User: The target is a DUF7848 domain-containing protein from Streptomycetaceae.

Target sequence: MGLTRRYRHMNWTATPDLEPDAPPTLHLFQCNGENEQGILCGQQSAAGEDFEAARGWSFQHLQTNPDHRSYSHVLSRPWRMLPEIEPGPEPIVPLSDTAHG

Starting nanobody, numbered sequentially along the chain: EVQLVESGGGLVQPGGSLRLSCAASGFLIFMAAMSWVRQAPGKGLEWIGVIYVLGNTNYNPSLKSLVTISRDNSKNTLYLQMNSLRAEDTATYYCARNAPGGDSGDVDGLDIWGQGTTVTVSS

Predicted complex (target, then binder):
Amino acid sequence: MGLTRRYRHMNWTATPDLEPDAPPTLHLFQCNGENEQGILCGQQSAAGEDFEAARGWSFQHLQTNPDHRSYSHVLSRPWRMLPEIEPGPEPIVPLSDTAHG
Amino acid sequence: EVQLVESGGGLVQPGGSLRLSCAASGFLIFMAAMSWVRQAPGKGLEWIGVIYVLGNTNYNPSLKSLVTISRDNSKNTLYLQMNSLRAEDTATYYCARNAPGGDSGDVDGLDIWGQGTTVTVSS
């Protein structure tokens, strides 16, 4: 009698996408300073893989705009949802009852 | 390859409304500030407005009541809604990506342009 595992549930793991074809994590900083009329400055760094380069832009921008002290860090980080691999000679791991879409 | 492709232009009657689309590929539209620009026949470029990475917008004051910029990040697409169109709104409309550090409201601060879509407002 073979082992039968019904596919009523899938256990899912969310992880940063480390596949070779995944897009990179990108970072940018945006200035949230406003002029006297309440209009957003909105200038931003390049979107890039180097967090410190993106953050460094904020200091350069502040240097010429010393009243612009509020910034947002924006990032895009690819993630992947993986179903857990079940049967086999693996360490014992409790199965999840969680239903899934 | 970074690319912007506008669509939705055409003939519309005075007083009408039109929504233009700009499909982006090769980059994530929500990771860049994006602008719309137009050029009427025989005229220079006129900046319309910008949507910033966090979703706030600024508009050319002369057009602010007539236009709305939005985006759908799941479709990687930028939109320009135009209302109460008049013959003077006849132009080629371009979407463009703002260069890093570029000033809002300045067409010289746009580094990637689409080929444009033409809107004609005529009876």
């Amino acid at each position: 009698m073979g082992l039968t595992r019904r596919y009523r549930h899938m256990n899912w793991t969310a992880t940063p996408d480390l596949e070779p074809d995944a897009p990179p994590t990108l970072h940018l900083f945006q200035c949230n300073g406003e002029n006297e009329q309440g209009i957003l400055c909105g200038q931003q760094s390049a979107a890039g893989e180097d967090f410190e380069a993106a953050r460094g832009w904020s200091f350069q921008h502040l240097q010429t705009n010393p009243d612009h002290r509020s910034y947002s860090h924006v990032l895009s980080r690819p993630w992947r949802m993986l179903p857990e691999i079940e049967p086999g000679p693996e360490p014992i791991v409790p199965l999840s009852d969680t239903a899934h879409g | 390859e970074v690319q912007l492709v506008e669509s939705g232009g055409g003939l519309v009657q005075p007083g009408g409304s039109l929504r233009l689309s700009c499909a982006a590929s090769g980059f994530l539209i929500f990771m860049a500030a994006m602008s719309w620009v137009r050029q009427a026949p025989g005229k220079g470029l006129e900046w319309i407005g910008v949507i910033y990475v966090l979703g706030n917008t600024n508009y050319n004051p002369s057009l602010k009541s007539l236009v709305t910029i939005s985006r759908d990040n799941s479709k990687n697409t930028l939109y320009l809604q135009m209302n109460s169109l008049r013959a003077e709104d006849t132009a080629t409309y371009y979407c463009a990506r703002n260069a890093p550090g570029g000033d809002s409201g300045d067409v010289d601060g746009l580094d990637i342009w689409g080929q444009g879509t033409t809107v004609t407002v005529s009876s």

All structures and outcomes here are computed predictions, with no experiment to confirm them. What does Phe30Leu + Gly102Pro do to the binder?

Reply: Phe30 in CDR1 grazes target Ser76, and Gly102 in CDR3 grazes target Gln43. The mutant ranks lower than the starting design, which remains the baseline. It cannot be placed reliably on the target, and neither substitution can be blamed alone.

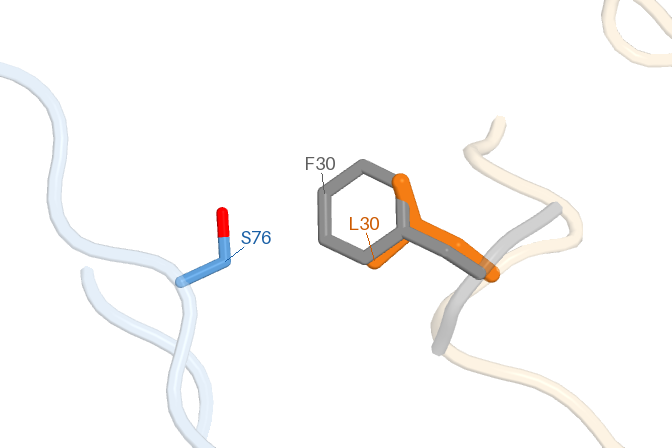
Phe30Leu is shown near target Ser76, with the old side chain gray, the new one orange and the target blue. Throughout, dashed lines are the polar contacts of just the one model drawn; a bond that most other predictions lack is treated as absent in the text.

User: What about Val53Glu?

Reply: Val53 in CDR2 rests against target Leu28 and Val74, and its backbone hydrogen-bonds to target Gln30. The substitution is predicted to be deleterious. No dependable binding arrangement emerges, plausibly because a charged carboxylate suits this hydrophobic patch poorly.

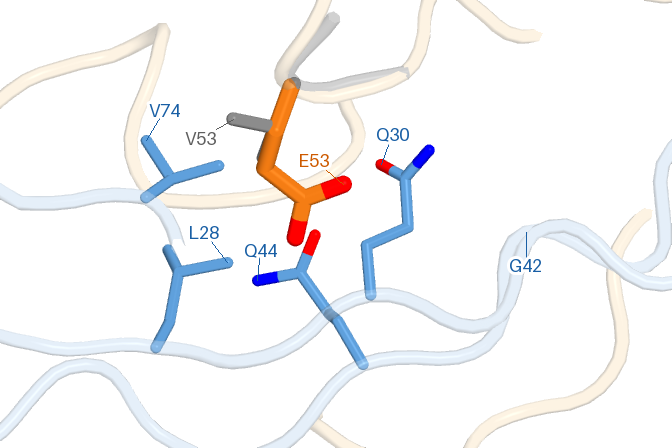
Val53Glu is overlaid on the baseline pose, near target Leu28, Gln30 and Val74.

User: And Ala32Met?

Reply: Ala32 in CDR1 only brushes target Gln44. This mutant is a poorer predicted binder. Its placement is uncertain, though methionine may be too large for this part of the loop.

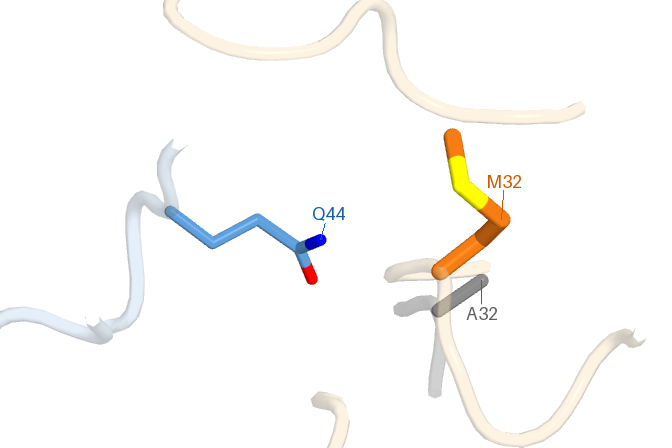
Ala32Met is shown with target Gln44.

User: How does Leu28Pro fare?

Reply: The binder's Leu28, in CDR1, makes glancing contact with target Ser76. The change is predicted to be neutral and is not kept. Proline has no lasting target contact, suggesting that the leucine contributes little.

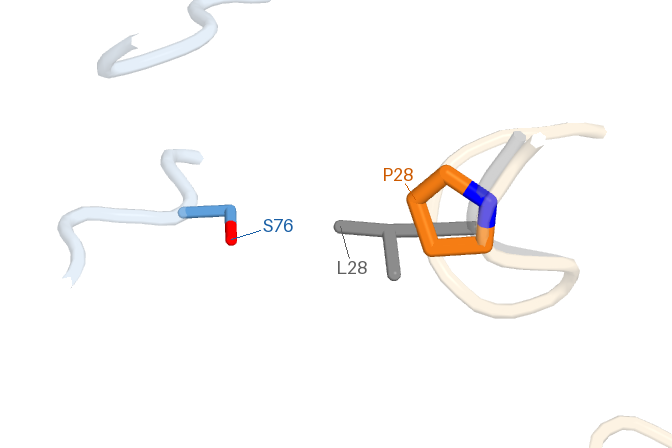
Leu28Pro is shown with target Ser76.

User: What happens with Phe30Arg + Tyr52Phe?

Reply: Phe30 grazes target Ser76, while Tyr52 in CDR2 lies against target Leu40 and Gly42. The mutant ranks far higher and becomes the baseline. Arg30 hydrogen-bonds to target Ser76, Phe52 adds target Cys41 to the ring's contacts, and binder Met31 gains a backbone hydrogen bond to target Gln44. Arginine's polar tip probably suits the serine, and losing the tyrosine hydroxyl may let the ring settle closer, but the two effects cannot be separated.

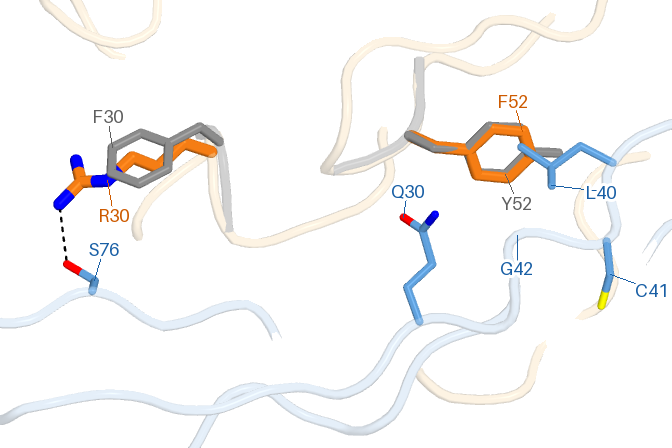
Phe30Arg + Tyr52Phe is shown with target Leu40, Cys41, Gly42 and Ser76.

User: What does Ala33Asp do?

Reply: Ala33 in CDR1 hydrogen-bonds through its backbone to target Gln44. Aspartate is predicted to be strongly deleterious. The complex has no reliable pose, perhaps because such a close backbone approach leaves little room for a larger, charged side chain.

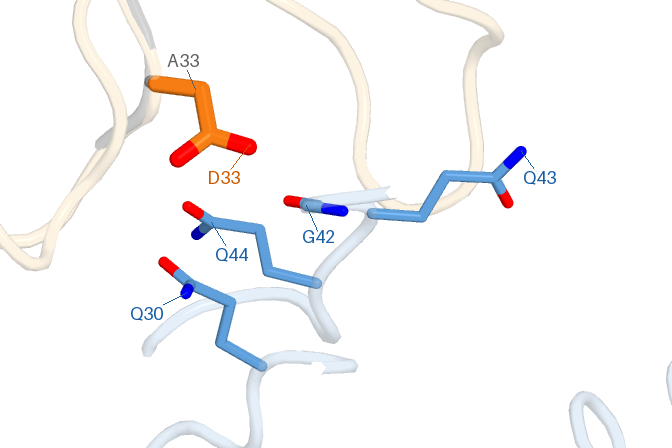
Ala33Asp is overlaid on the baseline pose, near target Gln30, Gly42, Gln43 and Gln44.

User: And Leu54Phe?

Reply: Leu54 in CDR2 sits against target Val74. The mutant ranks lower. Phenylalanine reaches target Gln30 and Ser72 as well, but binder Val53 loses its contact with target Leu28 and its hydrogen bond to Gln30, and binder Asn56 parts from target Leu40. The bulky ring seems to gain its contacts by displacing its neighbors.

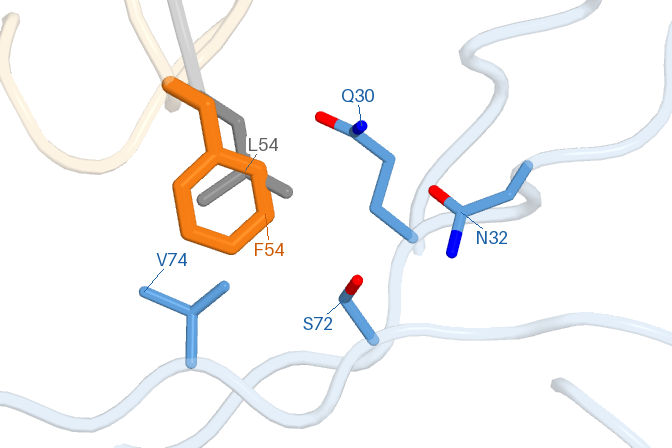
Leu54Phe is shown with target Gln30, Asn32, Ser72 and Val74.

User: How about Pro100Leu?

Reply: Pro100 in CDR3 lies against target Ser45 and Ala46. Leucine gives a poorer predicted binder. It keeps only the Ala46 contact, and binder Gly101 loses its backbone hydrogen bond with target Gln44. Proline's rigid ring may hold the loop in position for that bond.

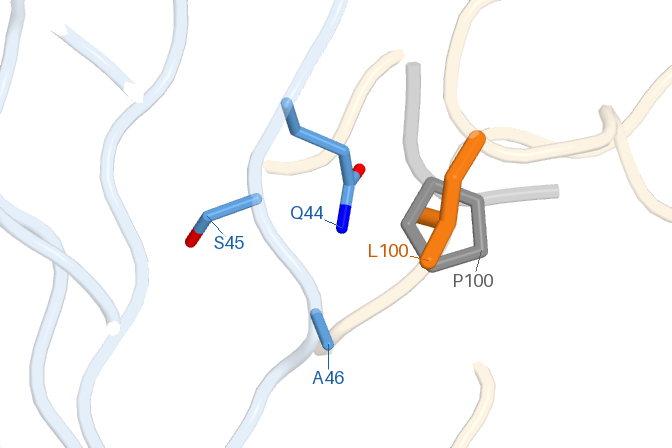
Pro100Leu is shown with target Gln44, Ser45 and Ala46.

User: What comes of Ser104Thr?

Reply: Ser104 in CDR3 skims target Leu40 and Cys41. The substitution is predicted to be beneficial and joins the baseline. Threonine hydrogen-bonds to the backbone of target Cys41 and rests against target Gln43. Its extra methyl group likely adds packing while helping to orient the hydroxyl.

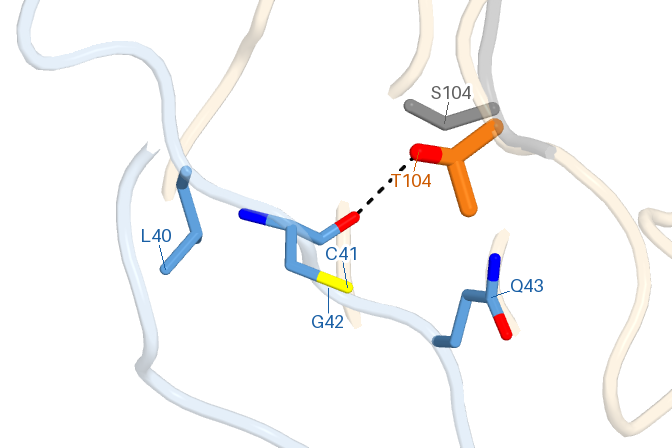
Ser104Thr is shown with target Leu40, Cys41, Gly42 and Gln43.

User: And Gly105Arg?

Reply: Gly105 in CDR3 has no consistent target contact. The mutant ranks about level with the baseline, so glycine stays. Arginine only brushes target Asn35 and Ile39, apparently too lightly to matter.

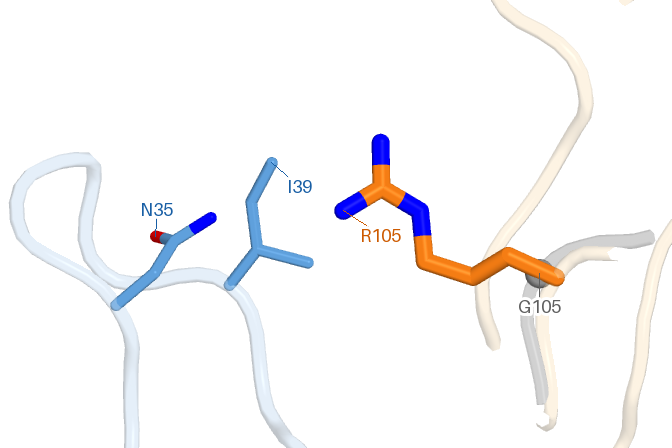
Gly105Arg is shown with target Asn35 and Ile39.

User: What does Gly102Asp do?

Reply: Gly102 lightly touches target Gln43. This mutant is a much poorer predicted binder. Aspartate finds no stable partner, and binder Thr104 loses its hold on target Cys41 and Gln43, although binder Leu54 gains contact with target Gln30. Glycine may allow a loop shape that brings Thr104 to the target, so a residue with little contact can still matter.

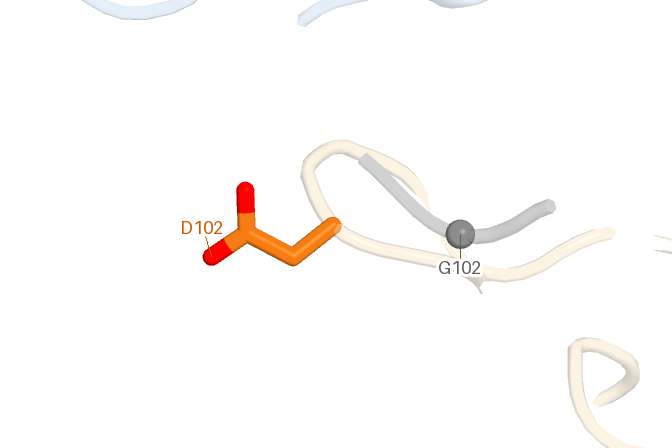
Gly102Asp is shown with the baseline binder overlaid on the mutant's pose and no target residue close enough to draw.

User: How does Asn56Gln fare?

Reply: Asn56 in CDR2 leans on target Leu40. The mutant ranks higher and is the new baseline. Glutamine touches the same leucine, so the contacts do not explain the gain.

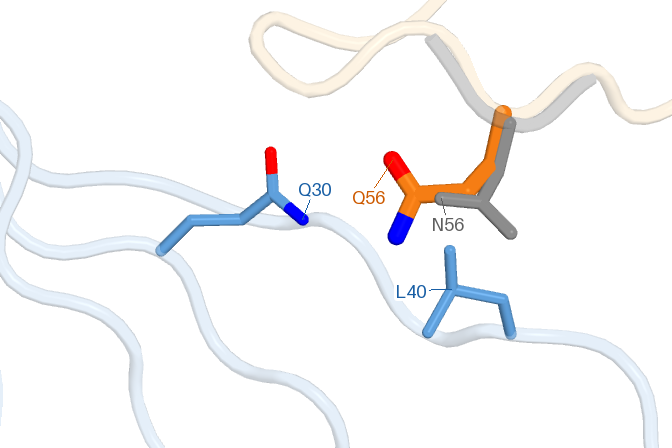
Asn56Gln is shown with target Gln30 and Leu40.

User: What about Asn58Leu + Gly101Leu?

Reply: Asn58 in CDR2 hydrogen-bonds to the backbone of target Leu40, and Gly101 in CDR3 pairs backbone to backbone with target Gln44. Together the substitutions are predicted to be strongly deleterious. The mutant cannot be positioned with confidence. Leucine cannot make asparagine's side-chain hydrogen bond and may crowd the site glycine occupies, so either change or both could be responsible.

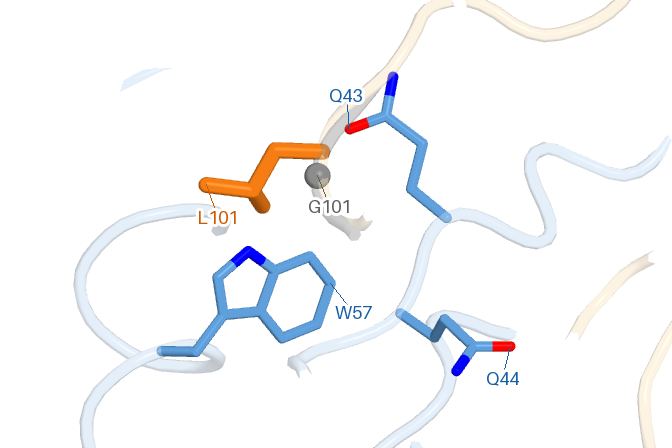
Gly101Leu is overlaid on the baseline pose, near target Gln43, Gln44 and Trp57.

User: And Asp106Gly?

Reply: Asp106 in CDR3 makes no persistent contact with the target. The predicted effect is neutral, and the baseline stands. Glycine makes none either, which fits a position outside the interface.

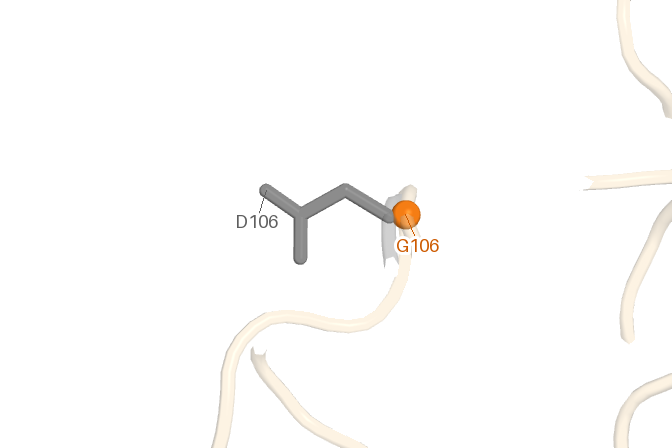
Asp106Gly is shown with no target residue close enough to draw.

User: What happens with Pro100Gly + Gly102Ser?

Reply: In this baseline, Pro100 rests on target Ala46 and Gly102 grazes target Gln43. The mutant ranks far lower. Gly100 only skims target Gln44, Ser45 and Ala46, and Ser102 still just grazes Gln43. Binder Met31 gains contact with target Val74, and binder Asp103 a hydrogen bond to target Gln43, without compensating. Shifting where CDR3 is rigid and where it bends may be the cause, though neither substitution is isolated.

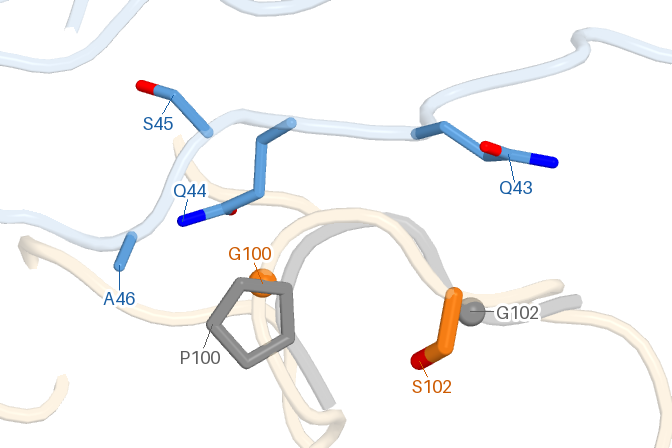
Pro100Gly + Gly102Ser is shown with target Gln43, Gln44, Ser45 and Ala46.

User: How about Met31His?

Reply: Met31 in CDR1 nestles among target Leu26, Leu28, Ala47, Leu75 and Ser76, with a backbone hydrogen bond to target Gln44. Histidine is predicted to be deleterious. It keeps only that bond and the Ala47 contact. A rigid, polar ring probably fills this largely hydrophobic site less well than flexible methionine.

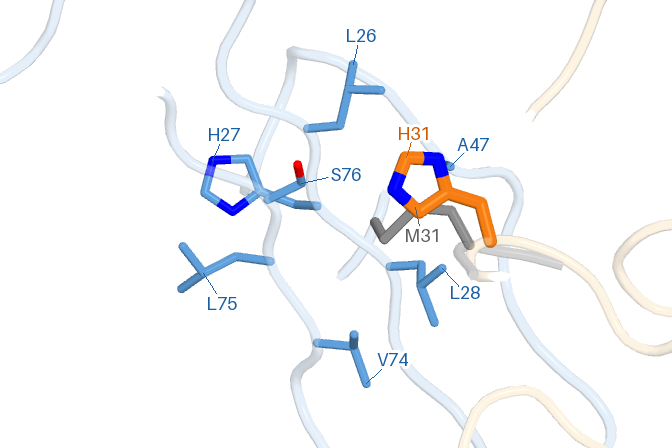
Met31His is shown with target Leu26, Leu28, Ala47, Leu75 and Ser76.

User: And Phe52Leu?

Reply: Phe52 covers target Leu40, Cys41 and Gly42. The mutant is a poorer predicted binder. Leucine loses the Cys41 contact, although binder Thr104 picks up target Gly42. A flat ring likely fits along this target loop better than a smaller, branched side chain.

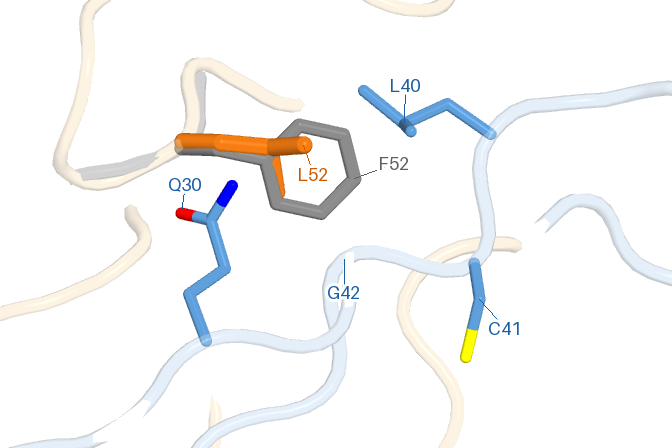
Phe52Leu is shown with target Gln30, Leu40, Cys41 and Gly42.

User: Which design is best overall?

Reply: The one carrying Phe30Arg + Tyr52Phe + Asn56Gln + Ser104Thr. It ranks far higher than the start, and its interface is predicted with moderate confidence.

Final sequence: EVQLVESGGGLVQPGGSLRLSCAASGFLIRMAAMSWVRQAPGKGLEWIGVIFVLGQTNYNPSLKSLVTISRDNSKNTLYLQMNSLRAEDTATYYCARNAPGGDTGDVDGLDIWGQGTTVTVSS

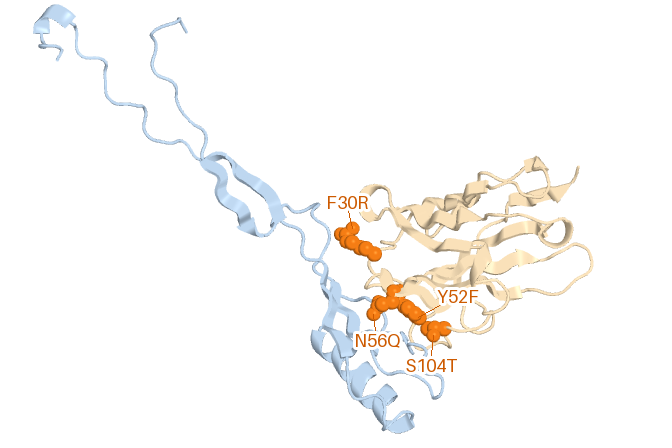
The final complex is shown with the target pale blue, the binder pale orange and the substituted side chains as orange spheres.

User: What does this target want from a binder?

Reply: The predictions favor nonpolar side chains of moderate size against the target's strands: binder Met31 among target Leu26, Leu28 and Leu75, and binder Val53 and Leu54 over target Val74. Nearby, binder Arg30 offers a hydrogen bond to target Ser76, although its benefit is seen only together with Phe52.

Along the target loop from Leu40 to Gln44, they favor a phenyl ring at binder position 52, glutamine at 56, and side chains that hydrogen-bond to the target backbone, as Asn58 and Thr104 do. The binder's own backbone engages target Gln44 at Met31, Ala33 and Gly101. That close approach appears best served by alanines at 32 and 33 and by keeping Pro100, Gly101 and Gly102 to shape CDR3.

In the binder, the predictions disfavor acidic residues at 33, 53 and 102, extra bulk at 32 and 54, histidine at 31, and leucine at 52 or 100. The substitutions at binder positions 28, 105 and 106 make little predicted difference.